Mutating a nanobody against a Paenibacillus NTF2 family protein

The target is a nuclear transport factor 2 family protein from Paenibacillus, or possibly one domain of it: MVDVQLFLRRYNEVWNEPDAERRRRRIAELWTEEGAHYMETNAFVGHVAIEDRIRSTYERYVGTGEYIFEIDSSFNYHHDAVRLRWFMVPQSGGNVVAAGTVFILLDQYGRIQTDYQFSDAI

The starting nanobody, numbered sequentially like the target: QVQLVESGGGLVQAGGSLRLSCAASGYTFSIYDMGWFRQAPGKEREGVAAMDLFLDILLYADSVKGRFTISRDKGKNTVYLQMDSLKPEDTATYYCAASTNPTRALVFDHWGQGTQVTVSS

Predicted starting complex, target first:
Amino acid sequence: MVDVQLFLRRYNEVWNEPDAERRRRRIAELWTEEGAHYMETNAFVGHVAIEDRIRSTYERYVGTGEYIFEIDSSFNYHHDAVRLRWFMVPQSGGNVVAAGTVFILLDQYGRIQTDYQFSDAI
Amino acid sequence: QVQLVESGGGLVQAGGSLRLSCAASGYTFSIYDMGWFRQAPGKEREGVAAMDLFLDILLYADSVKGRFTISRDKGKNTVYLQMDSLKPEDTATYYCAASTNPTRALVFDHWGQGTQVTVSS
Repeated sequence: MVDVQLFLRRYNEVWNEPDAERRRRRIAELWTEEGAHYMETNAFVGHVAIEDRIRSTYERYVGTGEYIFEIDSSFNYHHDAVRLRWFMVPQSGGNVVAAGTVFILLDQYGRIQTDYQFSDAI
Repeated sequence: QVQLVESGGGLVQAGGSLRLSCAASGYTFSIYDMGWFRQAPGKEREGVAAMDLFLDILLYADSVKGRFTISRDKGKNTVYLQMDSLKPEDTATYYCAASTNPTRALVFDHWGQGTQVTVSS
């Protein structure tokens, strides 16, 4: 049985991970070999593409010292699908600056086959 | 150099609508953000709406939420600002802006010449 709480913690952590080797290792643990991360305007298929995307996102928002990504404590899980809310918040404190939803399809071993990232207007 | 050309400004009655366009041209560069700013006489330039193309985030100033919509033409570096329910206080020169910075979000380094929007009461 998938430990969804642990999965969500690891999913959130990978977007905030400064160490490239640890990031790469976490991505291999989280996504299947042919796993895909989809955005509305882009698709990233396979560990190399997903690592490039996560690294670039980290460098642009988190590595600057400006923001951090968080997920809502509430989530939905059934039939190997997870629906969660994400937030981008200033590291200095203050209001959420971006938010959205991720919809995740897991395999029978709890690894991501596909995840769909949506951004919401705030 | 990236060049930004705005169009679609003009005179409109309060309650009316306008659609601004901004086309980016020049050398092929990755554009990571596009946005609209405005400046009324005697006031500082303020952000109106922006699109962070890296995260697909849409941002709006509180004064225009629900009335203005930013969008883009897929496959081209063209951004639109649909302005509905216009008010006299929306009167300003509107500027298109773009960011080519891959590591700093919403830091605009390219600007258009501006297009005048005048909303009569």

All structures and binding effects described here are computer predictions rather than measurements.

The first mutant changes the nanobody's Leu55 to Trp, in CDR2, and predicted affinity falls sharply. Leu55 rests against the target's Tyr61 while its backbone hydrogen-bonds to target Ser119. With Trp, the nanobody can no longer be placed reliably, which suggests that the large ring system does not fit.

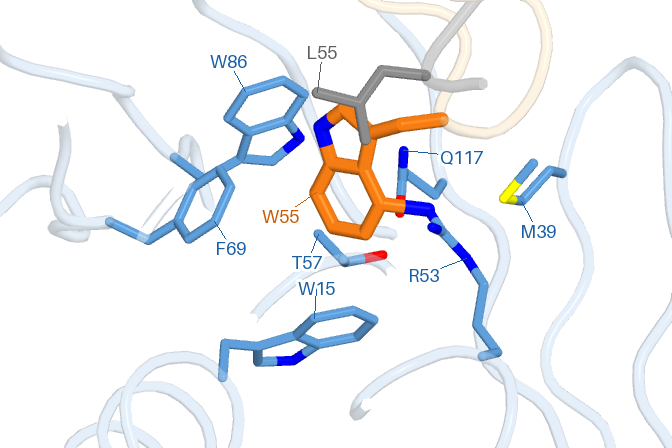
Leu55 to Trp near target Met39, Arg53, Thr57 and Trp86, with the old side chain gray, the new one orange and target residues blue. Throughout, dashed lines are the polar contacts of just the one model drawn; the text follows the consensus of the predictions, so the two can differ.

Next door in CDR2, Asp56 to Ile makes the modelled interaction weaker. Asp56 lies against the target's Thr41 and hydrogen-bonds to both its side chain and its backbone. The Ile mutant has no dependable binding geometry, plausibly because a hydrocarbon side chain cannot accept those bonds.

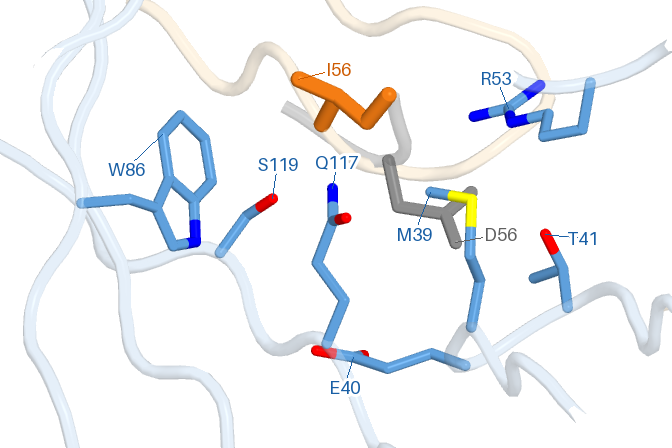
Asp56 to Ile, laid onto the earlier design's pose, near target Met39, Glu40, Thr41 and Ser119.

With Asp56 to Glu, predicted affinity rises. Glu keeps the hydrogen bonds to target Thr41, adds one to the backbone of Glu40 and lies along Met39 and Glu40, while its own backbone bonds to Ser119. The longer reach of the carboxylate apparently outweighs the like charge of Glu40 nearby. This becomes the best design so far.

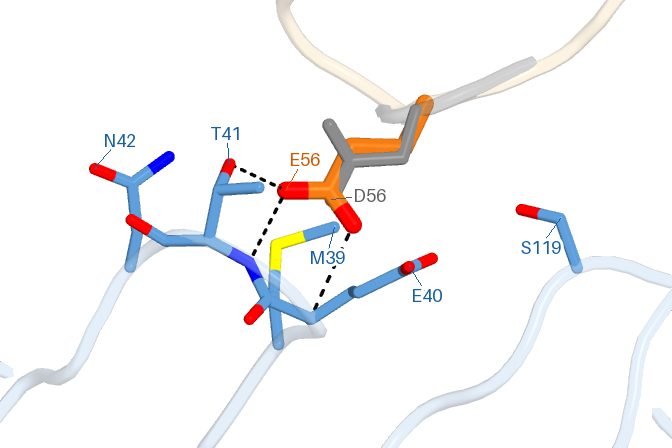
Asp56 to Glu with target Met39, Glu40, Thr41, Asn42 and Ser119.

Changing Asp52 to Ala, also in CDR2, lowers predicted affinity. The hydrogen bond from Asp52 to the target's Tyr61 goes, and Ala hardly reaches the ring. The loop's Phe54 loses contact with target Thr57 and Tyr61, and target Met88 trades the nanobody's Leu55 for Ile57. Asp52 may therefore help seat the whole loop, and it stays.

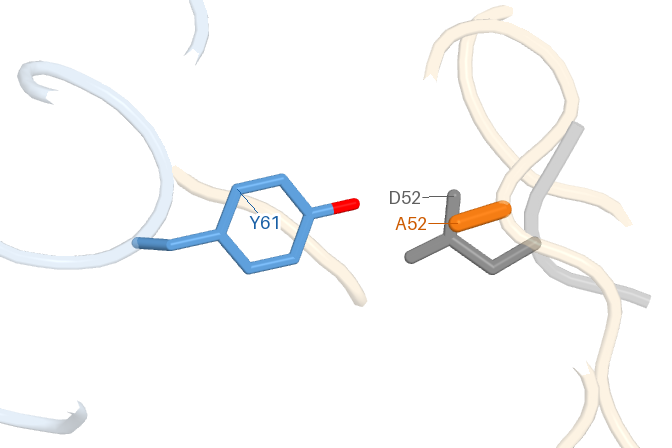
Asp52 to Ala beside target Tyr61.

Leu55 to Ser makes the modelled interaction much stronger. Leu's contacts with target Tyr61 and Met88 go, and the backbone at this position now bonds to Gln117 instead of Ser119. The loop resettles: Phe54 leaves target Thr57 and Arg60 and loses its bond to Arg53, the backbones of Leu53 and Phe54 bond to target Asn42, and Asp52 gains a salt bridge with target Arg60. A small side chain seems to allow a better fit for its neighbours. Ser55 joins Glu56 in the best design so far.

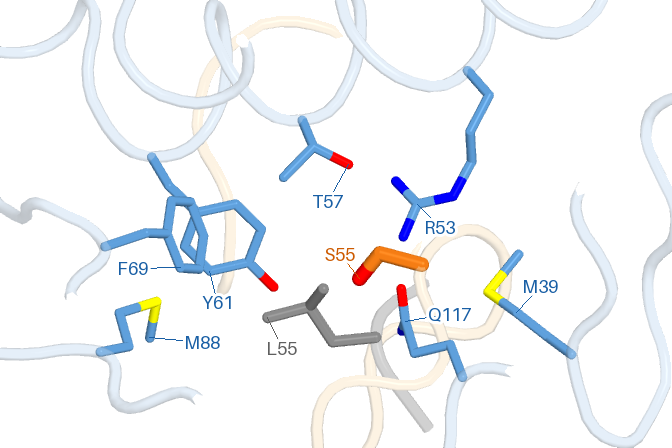
Leu55 to Ser among target Thr57, Tyr61, Met88 and Gln117.

Predicted affinity falls with Leu58 to Ile, further along CDR2. Both isomers sit against the target's Ser119. Elsewhere, the nanobody's Arg72 picks up target Thr41 while its Arg104 leaves target Thr64. These contacts do not clearly explain the loss, and Leu58 is kept.

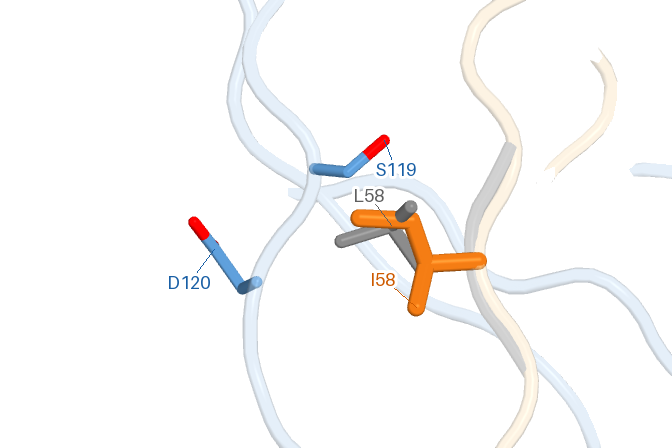
Leu58 to Ile near target Ser119 and Asp120.

One mutant combines Asp52 to Arg, Ser55 to Leu and Leu58 to Ile in CDR2 with Thr103 to Pro in CDR3, and the modelled interaction gets much weaker. No reliable complex emerges. Arg52 replaces the acidic partner of target Arg60 with a like charge, Leu55 undoes a large gain, and Ile58 is already unfavorable alone. Thr103 only skims the target. The blame cannot be divided among the four.

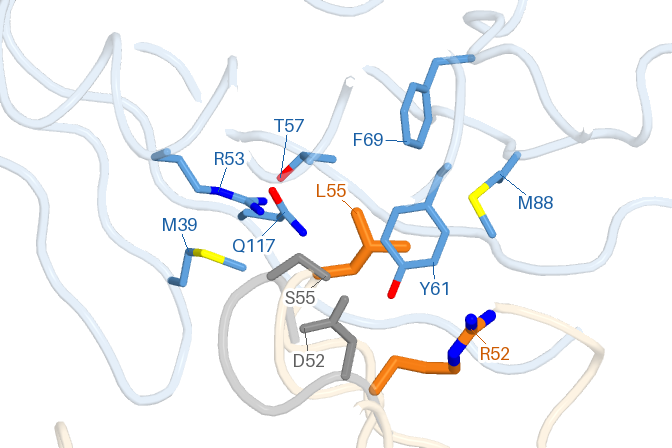
Ser55 to Leu and Asp52 to Arg near target Arg53, Thr57, Tyr61 and Gln117.

Pro102 to Ser, in CDR3, leaves predicted affinity essentially unchanged. Either residue bonds to the target's Arg60 through its backbone, so the proline ring appears dispensable. The best design so far keeps Pro.

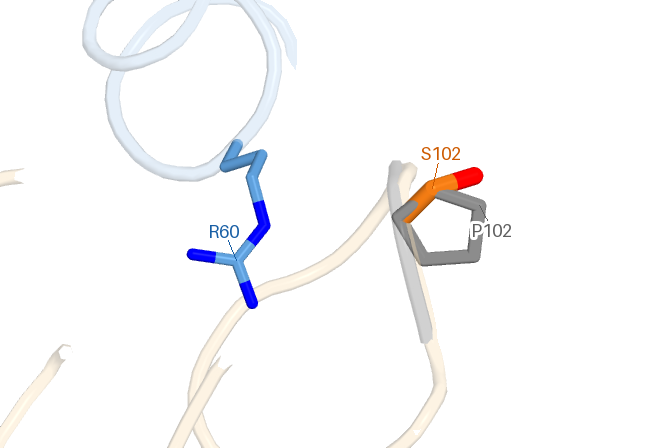
Pro102 to Ser beside target Arg60.

For Phe54 to Glu in CDR2, the modelled interaction holds about level. Phe lies against the target's Phe44, Arg53 and Ser56. Glu gives up that packing for a hydrogen bond to Ser56 and keeps the backbone bond to target Asn42. The exchange looks roughly even, and the mutation is not adopted here.

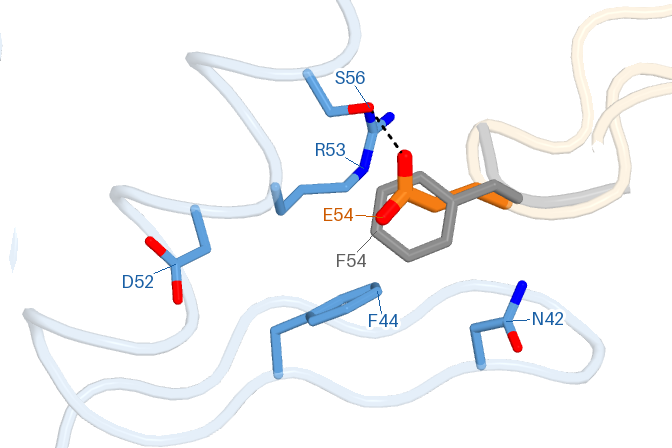
Phe54 to Glu with target Asn42, Phe44, Arg53 and Ser56.

Together, Asp33 to Thr in CDR1, Leu58 to Ala in CDR2, and Pro102 to Gly and Thr103 to Val in CDR3 reduce predicted affinity. The salt bridge from Asp33 to target Arg60 becomes a neutral hydrogen bond, and the nanobody's Tyr32 leaves that arginine. Ala58 reaches target Ser119 through its backbone, Gly102 keeps its bond to Arg60, and Val103 remains peripheral. CDR2 loses its backbone bonds to target Asn42, though the nanobody gains contacts with target Tyr61, Met88 and Val97. A looser hold on Arg60 and Asn42 may be the cost, but no single mutation is isolated.

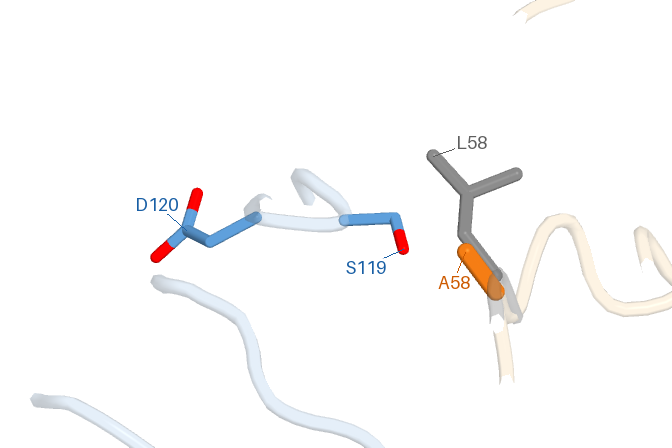
Leu58 to Ala near target Ser119 and Asp120.

When Ala105 to Phe is introduced in CDR3, predicted affinity drops steeply. Ala105 sits against the target's Arg60 and Tyr61, close enough for a backbone-to-backbone hydrogen bond with Arg60. Phe still touches both but loses that bond. The nanobody's Arg104 also lets go of target Thr64 and Glu66, and Tyr32 leaves Arg60. The ring probably pushes CDR3 away from the target's helix.

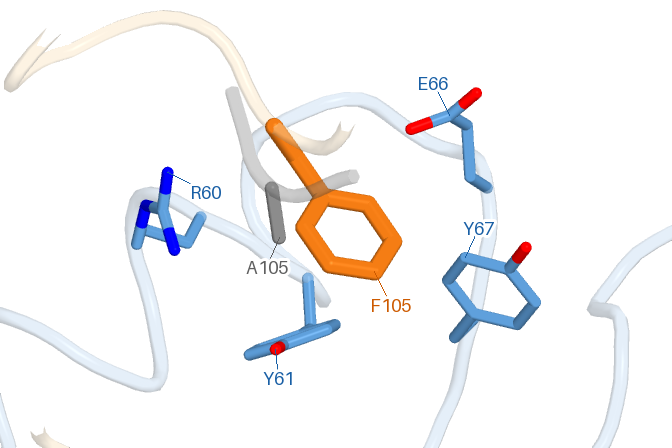
Ala105 to Phe with target Arg60, Tyr61, Glu66 and Tyr67.

Arg104 to Met, one residue back, weakens the modelled interaction. Arg104 lies across the target's Thr64 and forms a salt bridge with Glu66, whereas the uncharged Met only grazes Arg60. Ala105 loses its backbone bond to target Arg60 too, so the salt bridge may anchor this stretch of CDR3. Arg104 stays.

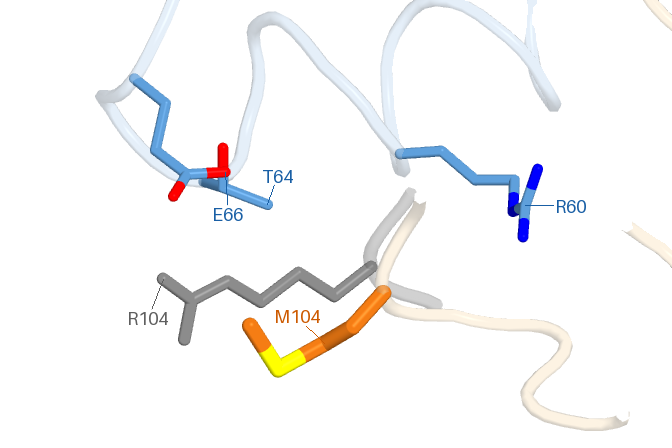
Arg104 to Met near target Arg60, Thr64 and Glu66.

Thr103 to Lys, also in CDR3, makes no real difference to predicted affinity. Thr has only glancing contact with the target, and Lys reaches its Glu59 to form a salt bridge. An ion pair at the rim may barely repay the cost of shedding water and ordering a flexible side chain. Thr103 is retained.

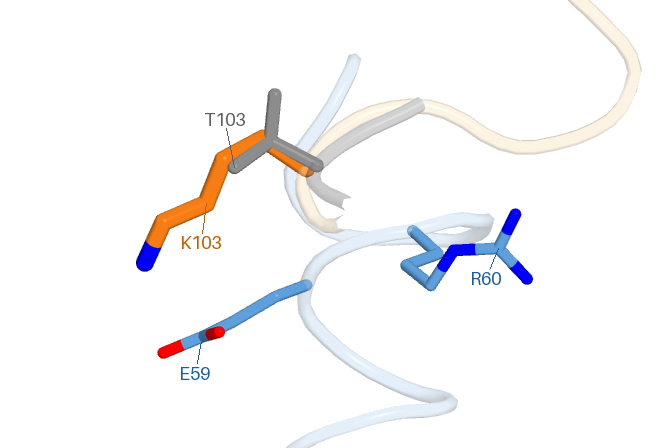
Thr103 to Lys with target Glu59 and Arg60.

With Asp52 to Asn in CDR2, the modelled interaction becomes far weaker. Asp52 by now both pairs with the target's Arg60 and hydrogen-bonds to Tyr61, while Asn scarcely meets either. Arg104 loses target Thr64 and Glu66, and Ala105 loses its backbone bond to Arg60. New contacts from the nanobody's Arg72 to target Thr41 and from the Arg104 backbone to Arg60 do not compensate. Since Asn is nearly the same shape as Asp, the charged carboxylate is probably what matters.

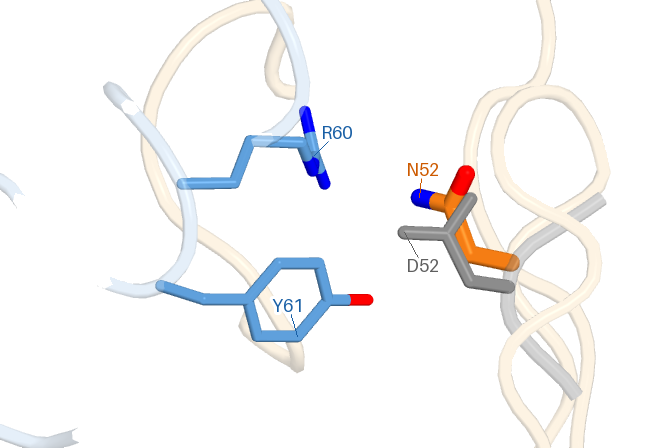
Asp52 to Asn beside target Arg60 and Tyr61.

Ser55 to Gly brings a large fall in predicted affinity, and the nanobody no longer settles convincingly on the target. Ser55 bonds to target Gln117 through its backbone, which Gly could also do, so the contacts leave this unexplained. Gly may make CDR2 too flexible or leave a gap. Set beside Leu and Trp, it suggests that this position needs a small side chain but cannot do without one.

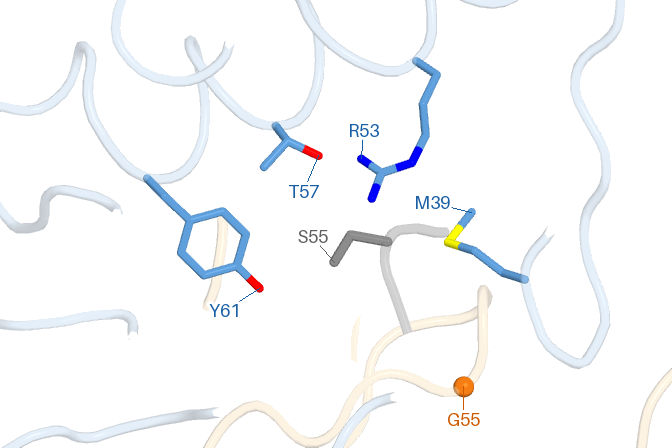
Ser55 to Gly, laid onto the earlier design's pose, near target Met39, Arg53, Thr57 and Tyr61.

Another mutant combines Phe29 to Ser in CDR1, Phe54 to Glu in CDR2, and Pro102 to Ser and Leu106 to Tyr in CDR3, and predicted affinity rises. Position 29 has no steady contact with the target before or after. Glu54 and Ser102 make the same bonds as they do singly, when each is neutral. Where Leu106 only brushes the target, Tyr stacks against its Tyr61 and hydrogen-bonds to it, and the nanobody's Arg72 also meets target Thr41. Tyr106 is a plausible source of the gain, but it is never tested alone. All four mutations enter the best design so far.

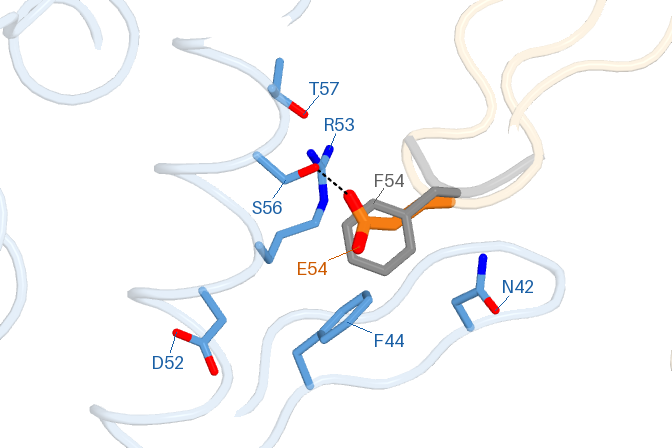
Phe54 to Glu with target Asn42, Phe44, Arg53 and Ser56.

Leu58 to Asn in CDR2, with Ser102 to Trp, Arg104 to Asp and Ala105 to Leu in CDR3, greatly weakens the modelled interaction. Trp102 adds contacts along the target's Ser56, Glu59 and Arg60, but Asn58 leaves Ser119, Asp104 cannot pair with Glu66, and Leu105 loses the backbone bond to Arg60. The nanobody's Tyr32, Glu56 and Tyr60 also lose some packing. The changes at 104 and 105 echo the single mutants there, although their shares cannot be separated.

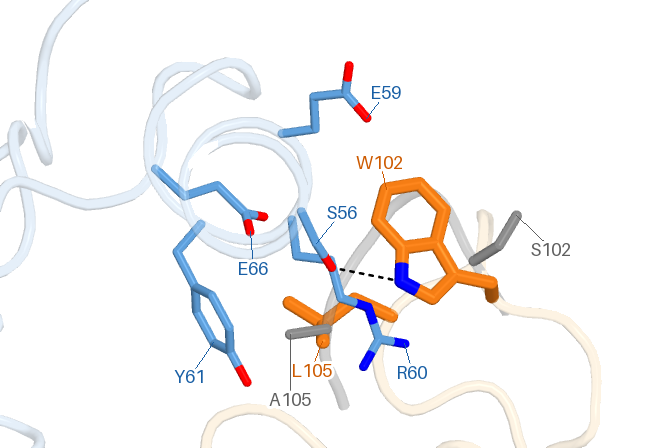
Ala105 to Leu and Ser102 to Trp with target Ser56, Glu59, Arg60, Tyr61 and Glu66.

Combining Tyr32 to Phe in CDR1 with Glu54 to Arg, Ser55 to Thr and Leu58 to Ala in CDR2 lowers predicted affinity. Phe32 still lies against target Arg60. Arg54 keeps its bonds and adds a salt bridge with the target's own Asp52, while Thr55 adds contacts with target Arg53, Thr57 and Tyr61. Ala58, however, largely loses Ser119, and the nanobody's Tyr60 leaves target Ala121. Those losses, or crowding by Thr55, could outweigh the additions, but the cause is unresolved and none of these mutations is kept.

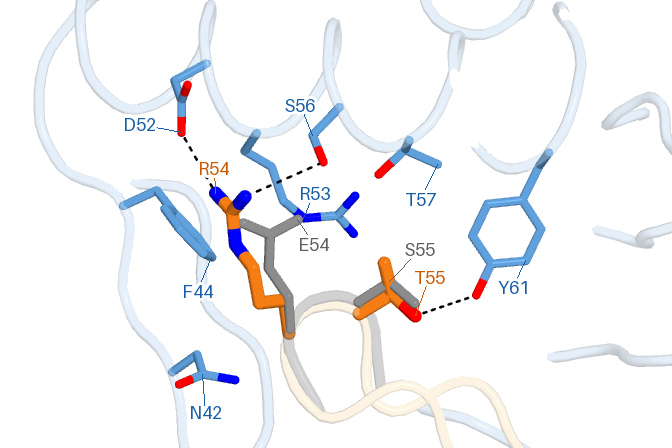
Glu54 to Arg and Ser55 to Thr with target Asn42, Asp52, Arg53, Ser56, Thr57 and Tyr61.

The overall best design carries Phe29 to Ser, Phe54 to Glu, Leu55 to Ser, Asp56 to Glu, Pro102 to Ser and Leu106 to Tyr. Its predicted affinity is far above that of the start, and its interface is modelled with confidence.

Its sequence is: QVQLVESGGGLVQAGGSLRLSCAASGYTSSIYDMGWFRQAPGKEREGVAAMDLESEILLYADSVKGRFTISRDKGKNTVYLQMDSLKPEDTATYYCAASTNSTRAYVFDHWGQGTQVTVSS

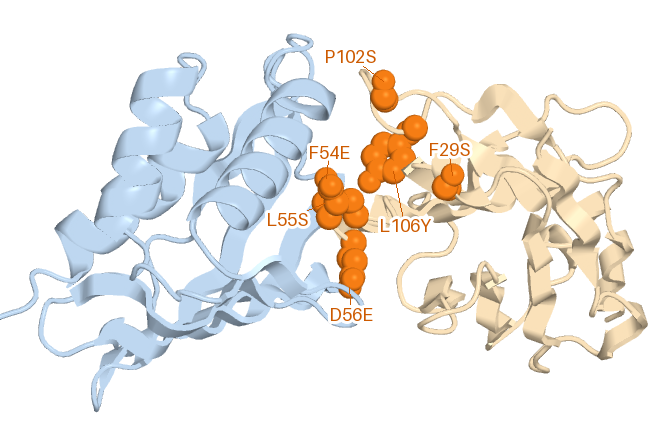
The whole final complex, with the target pale blue, the nanobody pale orange and the side chains that differ from the start as orange spheres.

The predictions favor a binder that surrounds the target's helical Arg60 and Tyr61. That means Asp at nanobody position 52 to engage both, supported by Asp33 and Tyr32 at the arginine and probably Tyr106 at the tyrosine. In CDR3, they favor a small Ala105 that lets the backbone approach, and a positive Arg104 for target Glu66. In CDR2, they favor a small Ser55, a long acidic Glu56 to hydrogen-bond with the target's loop from Glu40 to Asn42, and Leu58 against target Ser119. The nanobody's Ile57, never mutated, supplies hydrophobic contact with target Tyr61, Phe69, Trp86 and Met88.

Nanobody positions 54, 102 and 103 look more tolerant, and an extra contact there need not raise predicted affinity. The changes to avoid are bulk at 55 or 105, Gly at 55, a hydrophobic replacement at 56, Ile at 58, and loss of the charge at 52 or 104.